The target is a bacterial phosphotyrosine protein phosphatase I domain-containing protein.

Target sequence: MMILFVCQSNVGRSQVAHGFFQSMSKHESMTAGTEVEQIMAEYPAPTRMVKDDPRHRNSIPYMKGQGIDISENLRDQLTQEMVVEVDRVIVMADRETWPDYLRSADNVTAWDMTDPVGRDAEFAGQIFDEIKSRVEKLVAEIG

Starting minibinder sequence: QSDADREAEREEQLEAFMREFAQLMKQFRKFLRKYRNPDRPRTRRGRRRRRFSYRRLMRRFRQFMRSFRRFLRQ

Predicted complex (target, then binder):
């Protein structure tokens, strides 16, 4: 199976889910964000790597504490082709940011996860802990 | 800010581009290993996934090149 984890900026929630999924499953996963191009136009970063987004303060140290390095993962803008090609899409982005092809797709599940960007490490850690729990359940479901 | 500071920032940006290029090359090598292995089964689903993976990789290279060319013009 191939799973697509989607958030808004592709530096936090989707990357954390992907890191846990890859550590726990034989199946493949990808990541994308609903607003990556928009955010990078407004807030330029030197690379498309997670570590170079000035707003990624909490996901990298959280995952390092879990023994997982996401720092050099690349950010991607969500596309219709991605949604069509993968087996399941897990979306953790605010509904307002969903493109039409995501709203109409039949392989989409939403996880209601508060955006941790701009929050302190303790709050962000609680969000990432919940994502870990949901990924564990997903891995058990798909085998 | 001083000329030395501006040169340091430019050097740091160049190093960042080199790191991103190295990451893209890792992904290109991974793609080649997966889809050039003669022992892998070749199915319609597998061929579709190969084309998708190739298009995604090429999009990342094009995005990188646009950013790098912009940097060089500065």
């Amino acid at each position: 199976m191939m799973i697509l984890f989607v958030c808004q900026s592709n530096v936090g929630r989707s990357q954390v889910a992907h890191g846990f999924f890859q550590s726990m499953s034989k199946h493949e996963s990808m990541t994308a964000g609903t607003e990556v191009e928009q955010i990078m136009a407004e807030y330029p970063a030197p690379t498309r790597m997670v570590k170079d987004d000035p707003r990624h303060r909490n996901s990298i140290p959280y995952m390092k504490g879990q023994g997982i390095d996401i720092s050099e993962n690349l950010r991607d803008q969500l596309t219709q082709e991605m949604v069509v090609e993968v087996d399941r899409v897990i979306v953790m982005a605010d509904r307002e940011t969903w493109p039409d092809y995501l709203r109409s797709a039949d392989n989409v599940t939403a996880w209601d996860m508060t955006d941790p960007v701009g929050r302190d490490a303790e709050f962000a850690g609680q969000i990432f802990d919940e994502i870990k729990s949901r990924v564990e359940k997903l891995v058990a479901e798909i085998g | 800010q001083s000329d030395a500071d501006r040169e340091a920032e430019r050097e740091e940006q160049l190093e960042a581009f080199m790191r991103e290029f190295a990451q893209l090359m890792k992904q290109f090598r991974k793609f080649l290993r997966k889809y050039r292995n003669p022992d892998r089964p070749r199915t319609r689903r597998g061929r579709r996934r190969r084309r998708f993976s190739y298009r995604r990789l090429m999009r990342r290279f094009r995005q990188f090149m646009r950013s790098f060319r912009r940097f060089l013009r500065q």

None of these binders has been made or tested, so every structure and binding effect is a prediction.

The binder's Phe52 rests against target Met30, Glu81, Met82 and Glu85, its Arg55 forms a salt bridge with Glu81, and its Gln63 lies against target Arg48. What happens with F52Y, R55E and Q63E together?

Result: The predicted effect is strongly negative, and the starting design remains the running best. The variant cannot be placed reliably on the target. Charge repulsion between Glu55 and target Glu81 is a plausible contributor, though the changes cannot be separated.

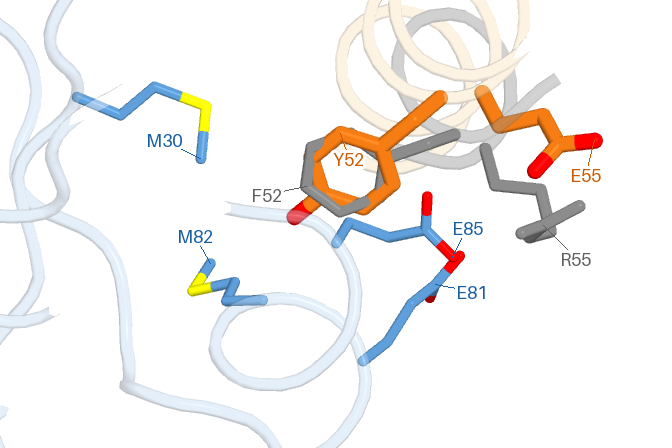
F52Y and R55E beside target Met30, Glu81, Met82 and Glu85, with old side chains in gray, new ones in orange and target residues in blue. These views use one predicted model apiece and draw its polar contacts as dashes; the discussion ignores those that don't recur across predictions.

In the binder's first helix, Phe17 grazes target Pro46 and Thr47, while Lys34 pairs with target Glu28. How does a variant combining F17E and K34I with F52Y fare?

Result: It is predicted to weaken binding greatly, again with no dependable binding position. Both variants so far add a hydroxyl at position 52, near target methionines, but the loss of Lys34's charge or of Phe17's hydrophobic ring could matter as much.

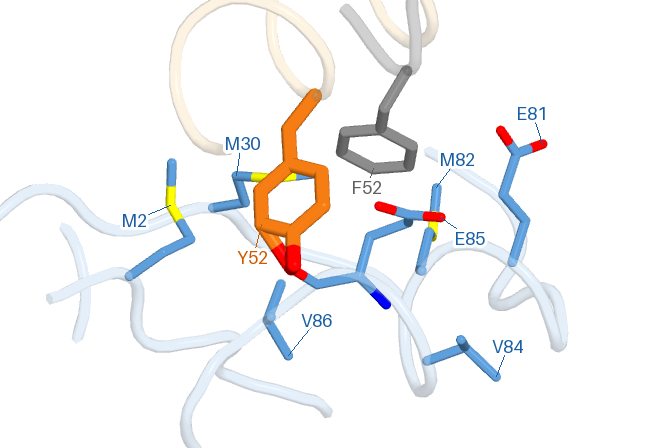
F52Y among target residues including Met30, Glu81, Met82 and Glu85.

Binder Gln13 touches target Pro46 and hydrogen-bonds to its backbone, Arg19 sits against the like-charged target Lys51, and Lys26 just reaches target Glu72. What should Q13I, R19Y and K26Y do?

Result: These changes are predicted to diminish binding sharply. Ile13 still touches Pro46 but cannot form the hydrogen bond, Tyr19 settles on target Met49, and Tyr26 finds no lasting partner. The new packing probably fails to repay the lost polar interactions.

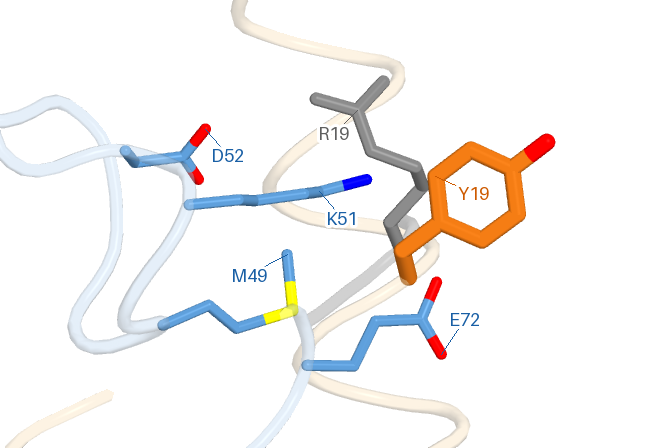
R19Y with target Met49, Lys51, Asp52 and Glu72.

Arg60, in the binder's third helix, lies along target Leu74 and forms a salt bridge with Asp76. What follows from R60S?

Result: The predicted effect is negative. Serine only brushes target Arg48 and Asp76, and seems too short to replace arginine's interactions, although binder Lys34 gains packing against target Glu28.

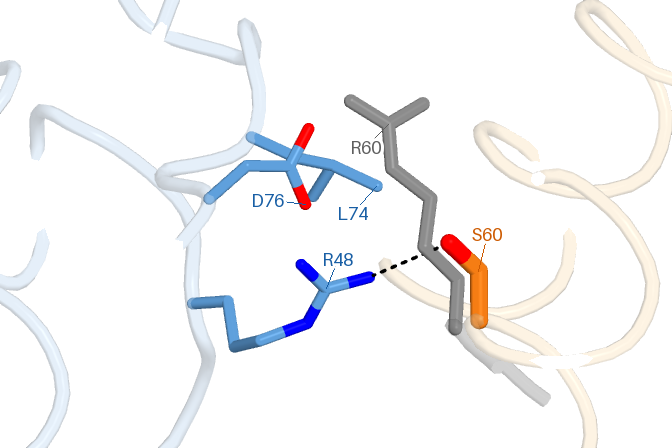
R60S with target Arg48, Leu74 and Asp76.

What if R55F puts an aromatic ring where the binder's arginine pairs with target Glu81?

Result: The change is predicted to weaken binding. Phe55 makes no consistent contact with the target, which suggests that the salt bridge is worth having.

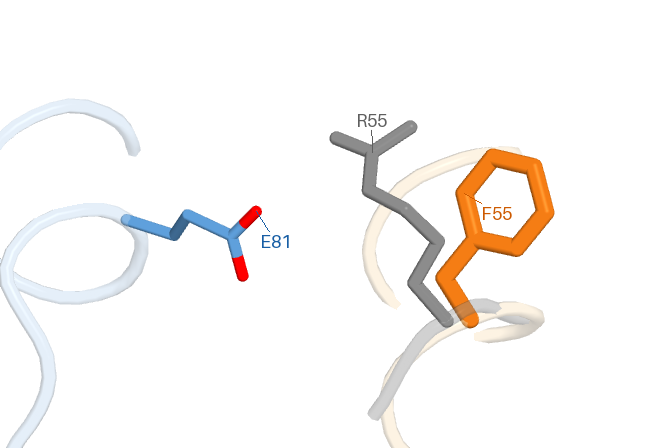
R55F with target Glu81.

Binder Gln63 leans on target Arg48. How does Q63L, similar in size but nonpolar, compare?

Result: Q63L is predicted to strengthen binding, and this variant becomes the running best. Leucine keeps the contact and may suit the hydrocarbon stretch of the arginine side chain better. Binder Arg66 also comes close to target Arg48, a meeting of like charges that is apparently tolerated.

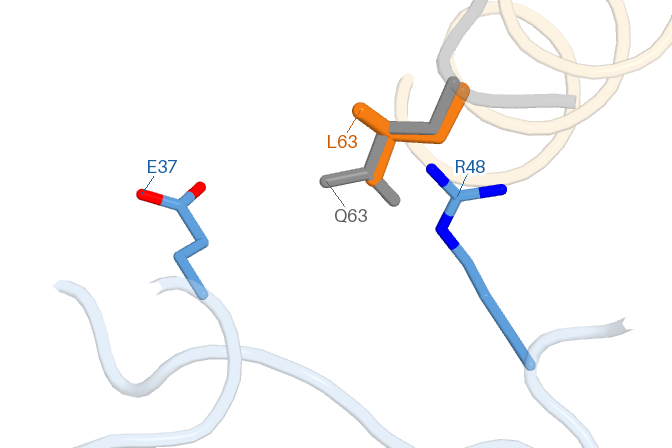
Q63L with target Glu37 and Arg48.

With Leu63 in place, what does F52L do where the binder's ring meets target Met30, Glu81, Met82 and Glu85?

Result: The predicted effect is positive, so F52L joins the running best. Leu52 keeps Met30, Glu81 and Met82 but gives up Glu85. Binder Arg56 now nestles against target Asp76 and Met82, and Lys26 pairs with target Glu72, while Glu20 loses its hydrogen bond to the backbone of target Arg48. The smaller side chain may let its neighbors fit more closely.

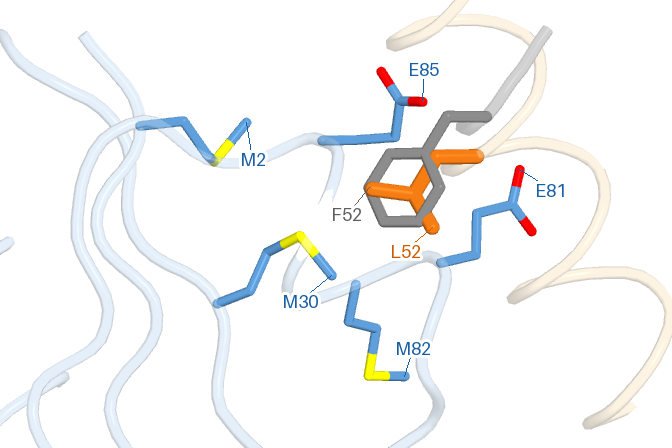
F52L with target Met2, Met30, Glu81, Met82 and Glu85.

Binder Gln23 now contacts target Met49, Glu72 and Leu74 and hydrogen-bonds to the Glu72 backbone. Gln13 still holds target Pro46, and Arg55 target Glu81. What comes of Q13Y, Q23K and R55H?

Result: This variant is predicted to weaken binding severely. Tyr13 shifts to target Pro44 and Ala45, and His55 touches Glu81 without a salt bridge. Lys23 keeps Leu74 and pairs with Glu72, but binder Lys26 loses that same partner. The lost backbone hydrogen bonds and Arg55 bridge likely share the blame.

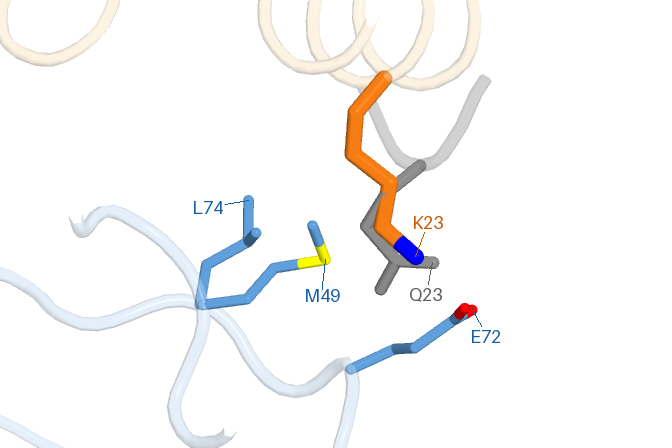
Q23K with target Met49, Glu72 and Leu74.

Binder Arg36 has no persistent contact with the target. What is the effect of R36S?

Result: The predicted effect is about neutral, and the change is not kept. Serine finds no partner either, as fits a position outside the interface.

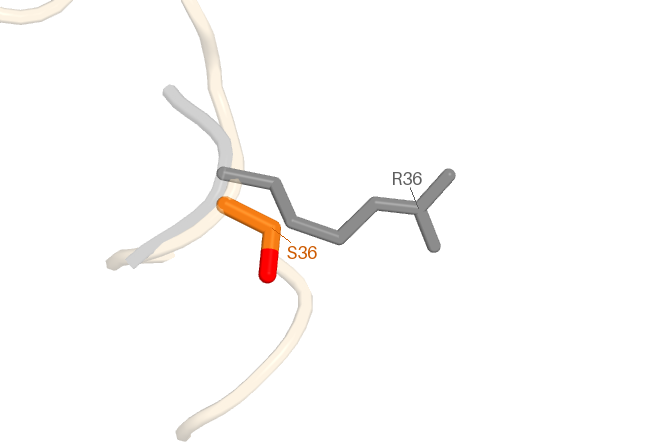
R36S, with no target residue near enough to be drawn.

Binder Arg60 still engages target Leu74 and Asp76. How does R60Q turn out?

Result: Predicted binding is essentially unchanged, and the running best keeps Arg60. Gln60 hydrogen-bonds to target Arg48, Asp76 and the Arg75 backbone. Binder Arg59 picks up a salt bridge with Asp76, while Arg19 and Lys26 lose theirs. Given the serine variant, reach and polar contacts seem to matter more here than charge itself.

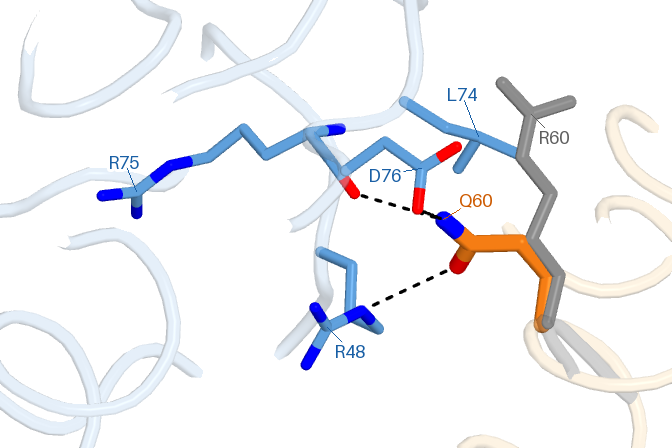
R60Q with target Arg48, Leu74, Arg75 and Asp76.

In the running best, Arg19 sits near the positive target Lys51 and pairs with the negative Asp52. Which way does R19L tip the balance?

Result: It is predicted to diminish binding. Leu19 only skims target Met49 and Lys51, and packing is lost between binder Ala16 and target Pro46, and between binder Gln23 and Met49. These losses, along with the salt bridge, appear to outweigh any relief from repulsion.

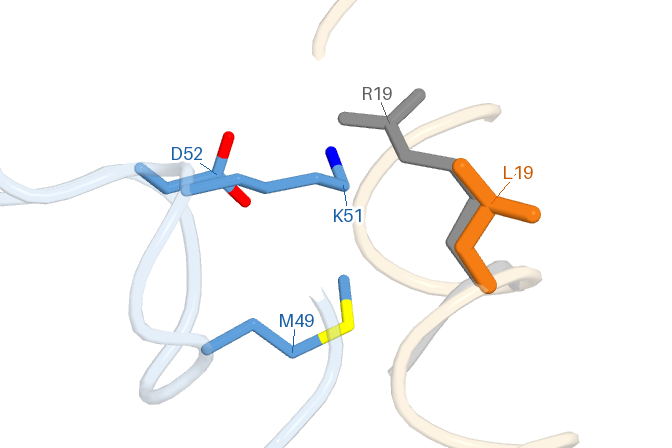
R19L with target Met49, Lys51 and Asp52.

Binder Arg59, paired with target Asp76 at the start, pairs with target Glu37 in the running best. What about R59L?

Result: The predicted effect is negative and large, with no trustworthy arrangement of the complex. Leucine presumably cannot stand in for a long, positive side chain near these acidic residues.

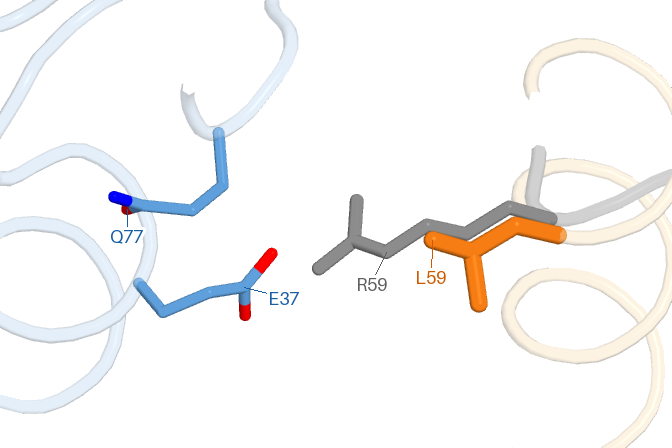
R59L, laid onto the earlier design's pose, with target Glu37 and Gln77.

Binder Ala16 touches target Pro46, while Arg19 and Lys34 pair with target Asp52 and Glu28, respectively. Where do A16M, R19M and K34G lead?

Result: Together they are predicted to diminish binding greatly. Met16 stays on Pro46, but binder Gln13 loses its hold there. Met19 makes only glancing contacts, and Gly34 none that last. The missing salt bridges may contribute, as may glycine's tendency to loosen a helix.

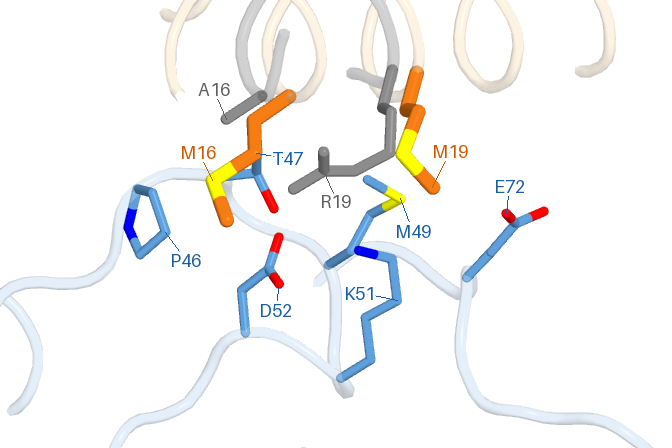
R19M and A16M with target residues including Pro46, Met49, Lys51 and Asp52.

Binder Arg56 lies across target Met30 and Met82 and pairs with Asp76. Arg19 and Arg55 still pair with target Asp52 and Glu81. How do R19A, R55Q and R56Q play out?

Result: The combination is predicted to weaken binding. Gln56 hydrogen-bonds to Asp76 but leaves the methionines, Gln55 hardly reaches Glu81, and Ala19 grazes target Met49. Binder Glu20 regains its backbone hydrogen bond, while Gln13 lets go of target Pro46. Losing charge opposite the acidic surface is a likely cause.

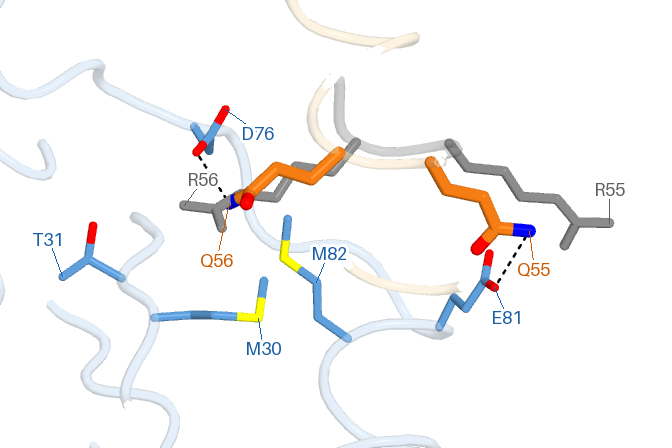
R56Q and R55Q with target Met30, Thr31, Asp76, Glu81 and Met82.

Binder Ala8 and Pro41 have no regular target contacts, whereas Arg19 lies by target Lys51 and Asp52. What do A8E, R19A and P41V bring?

Result: They are predicted to boost binding, and all enter the running best. Glu8 and Val41 stay off the interface, and Ala19 scarcely meets target Met49. Binder Arg40 gains a salt bridge with target Glu28, and Glu20 recovers its bond to the target Arg48 backbone, although Lys26 loses its bridge and Ala16 and Arg56 lose some packing. Replacing proline might reposition the neighboring Arg40, but the contacts do not settle which change helps.

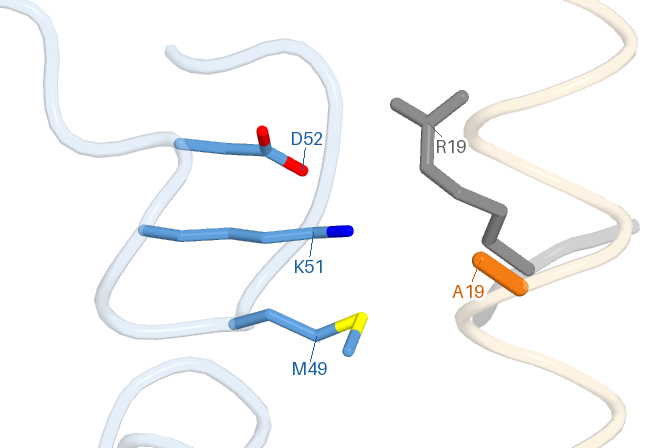
R19A with target Met49, Lys51 and Asp52.

Binder Phe17 lightly touches target Pro46 and Thr47, Ala19 brushes target Met49, and Arg45 pairs with target Asp87. What happens with F17L, A19K and R45K?

Result: The predicted effect is negative, and the changes are dropped. Leu17 and Lys45 keep their predecessors' contacts, but Lys19 brings positive charge near target Lys51 with no offsetting salt bridge, and binder Gln13 detaches from Pro46. Either could explain the decline.

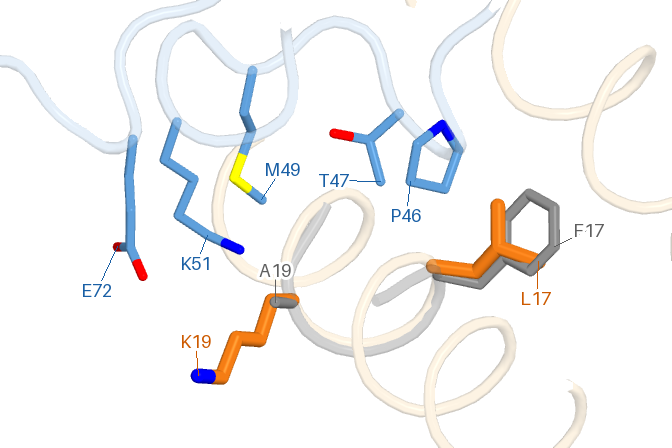
A19K and F17L with target Pro46, Thr47, Met49, Lys51 and Glu72.

The best design overall carries A8E, R19A, P41V, F52L and Q63L. Together they are predicted to strengthen binding greatly over the start, with a confidently modelled interface.

Final sequence: QSDADREEEREEQLEAFMAEFAQLMKQFRKFLRKYRNPDRVRTRRGRRRRRLSYRRLMRRFRLFMRSFRRFLRQ

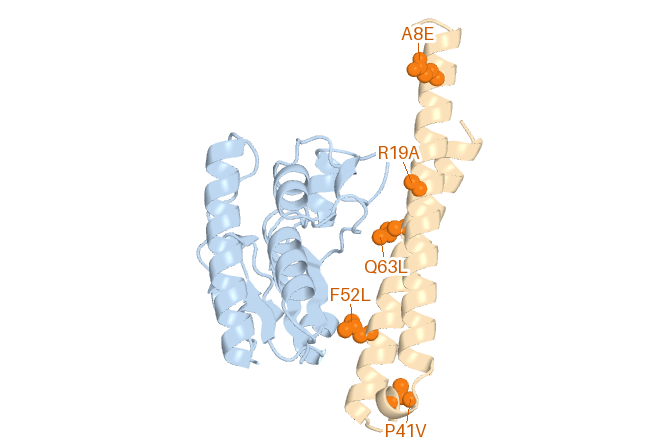
The final complex, with the target in pale blue, the binder in pale orange and side chains that differ from the start as orange spheres.

So what does this target want from a binder? The predictions favor long, positive side chains facing its acidic residues: binder Lys34 and Arg40 at target Glu28, Arg45 and Arg49 at Asp87, binder Arg48 at Glu85, Arg55 at Glu81, and Arg56 and Arg60 at Asp76. Glutamine serves about as well at 60, and arginine is favored over leucine at 59, even though that position is not among the final contacts. Leucine is preferred at 52, against target Met30 and Met82, and at 63, against target Arg48. In the binder's first helix, polar Gln13, Glu20 and Gln23 hydrogen-bond to the target's loop backbone at Pro46, Arg48 and Glu72.

The predictions disfavor hydrophobic replacements for binder Arg55 or Arg59 and a short side chain at 60. Combinations that dislodge Gln13 also fare poorly. Position 19 depends on context: alanine appears in the best design, but removing the charge with leucine alone is predicted to weaken binding.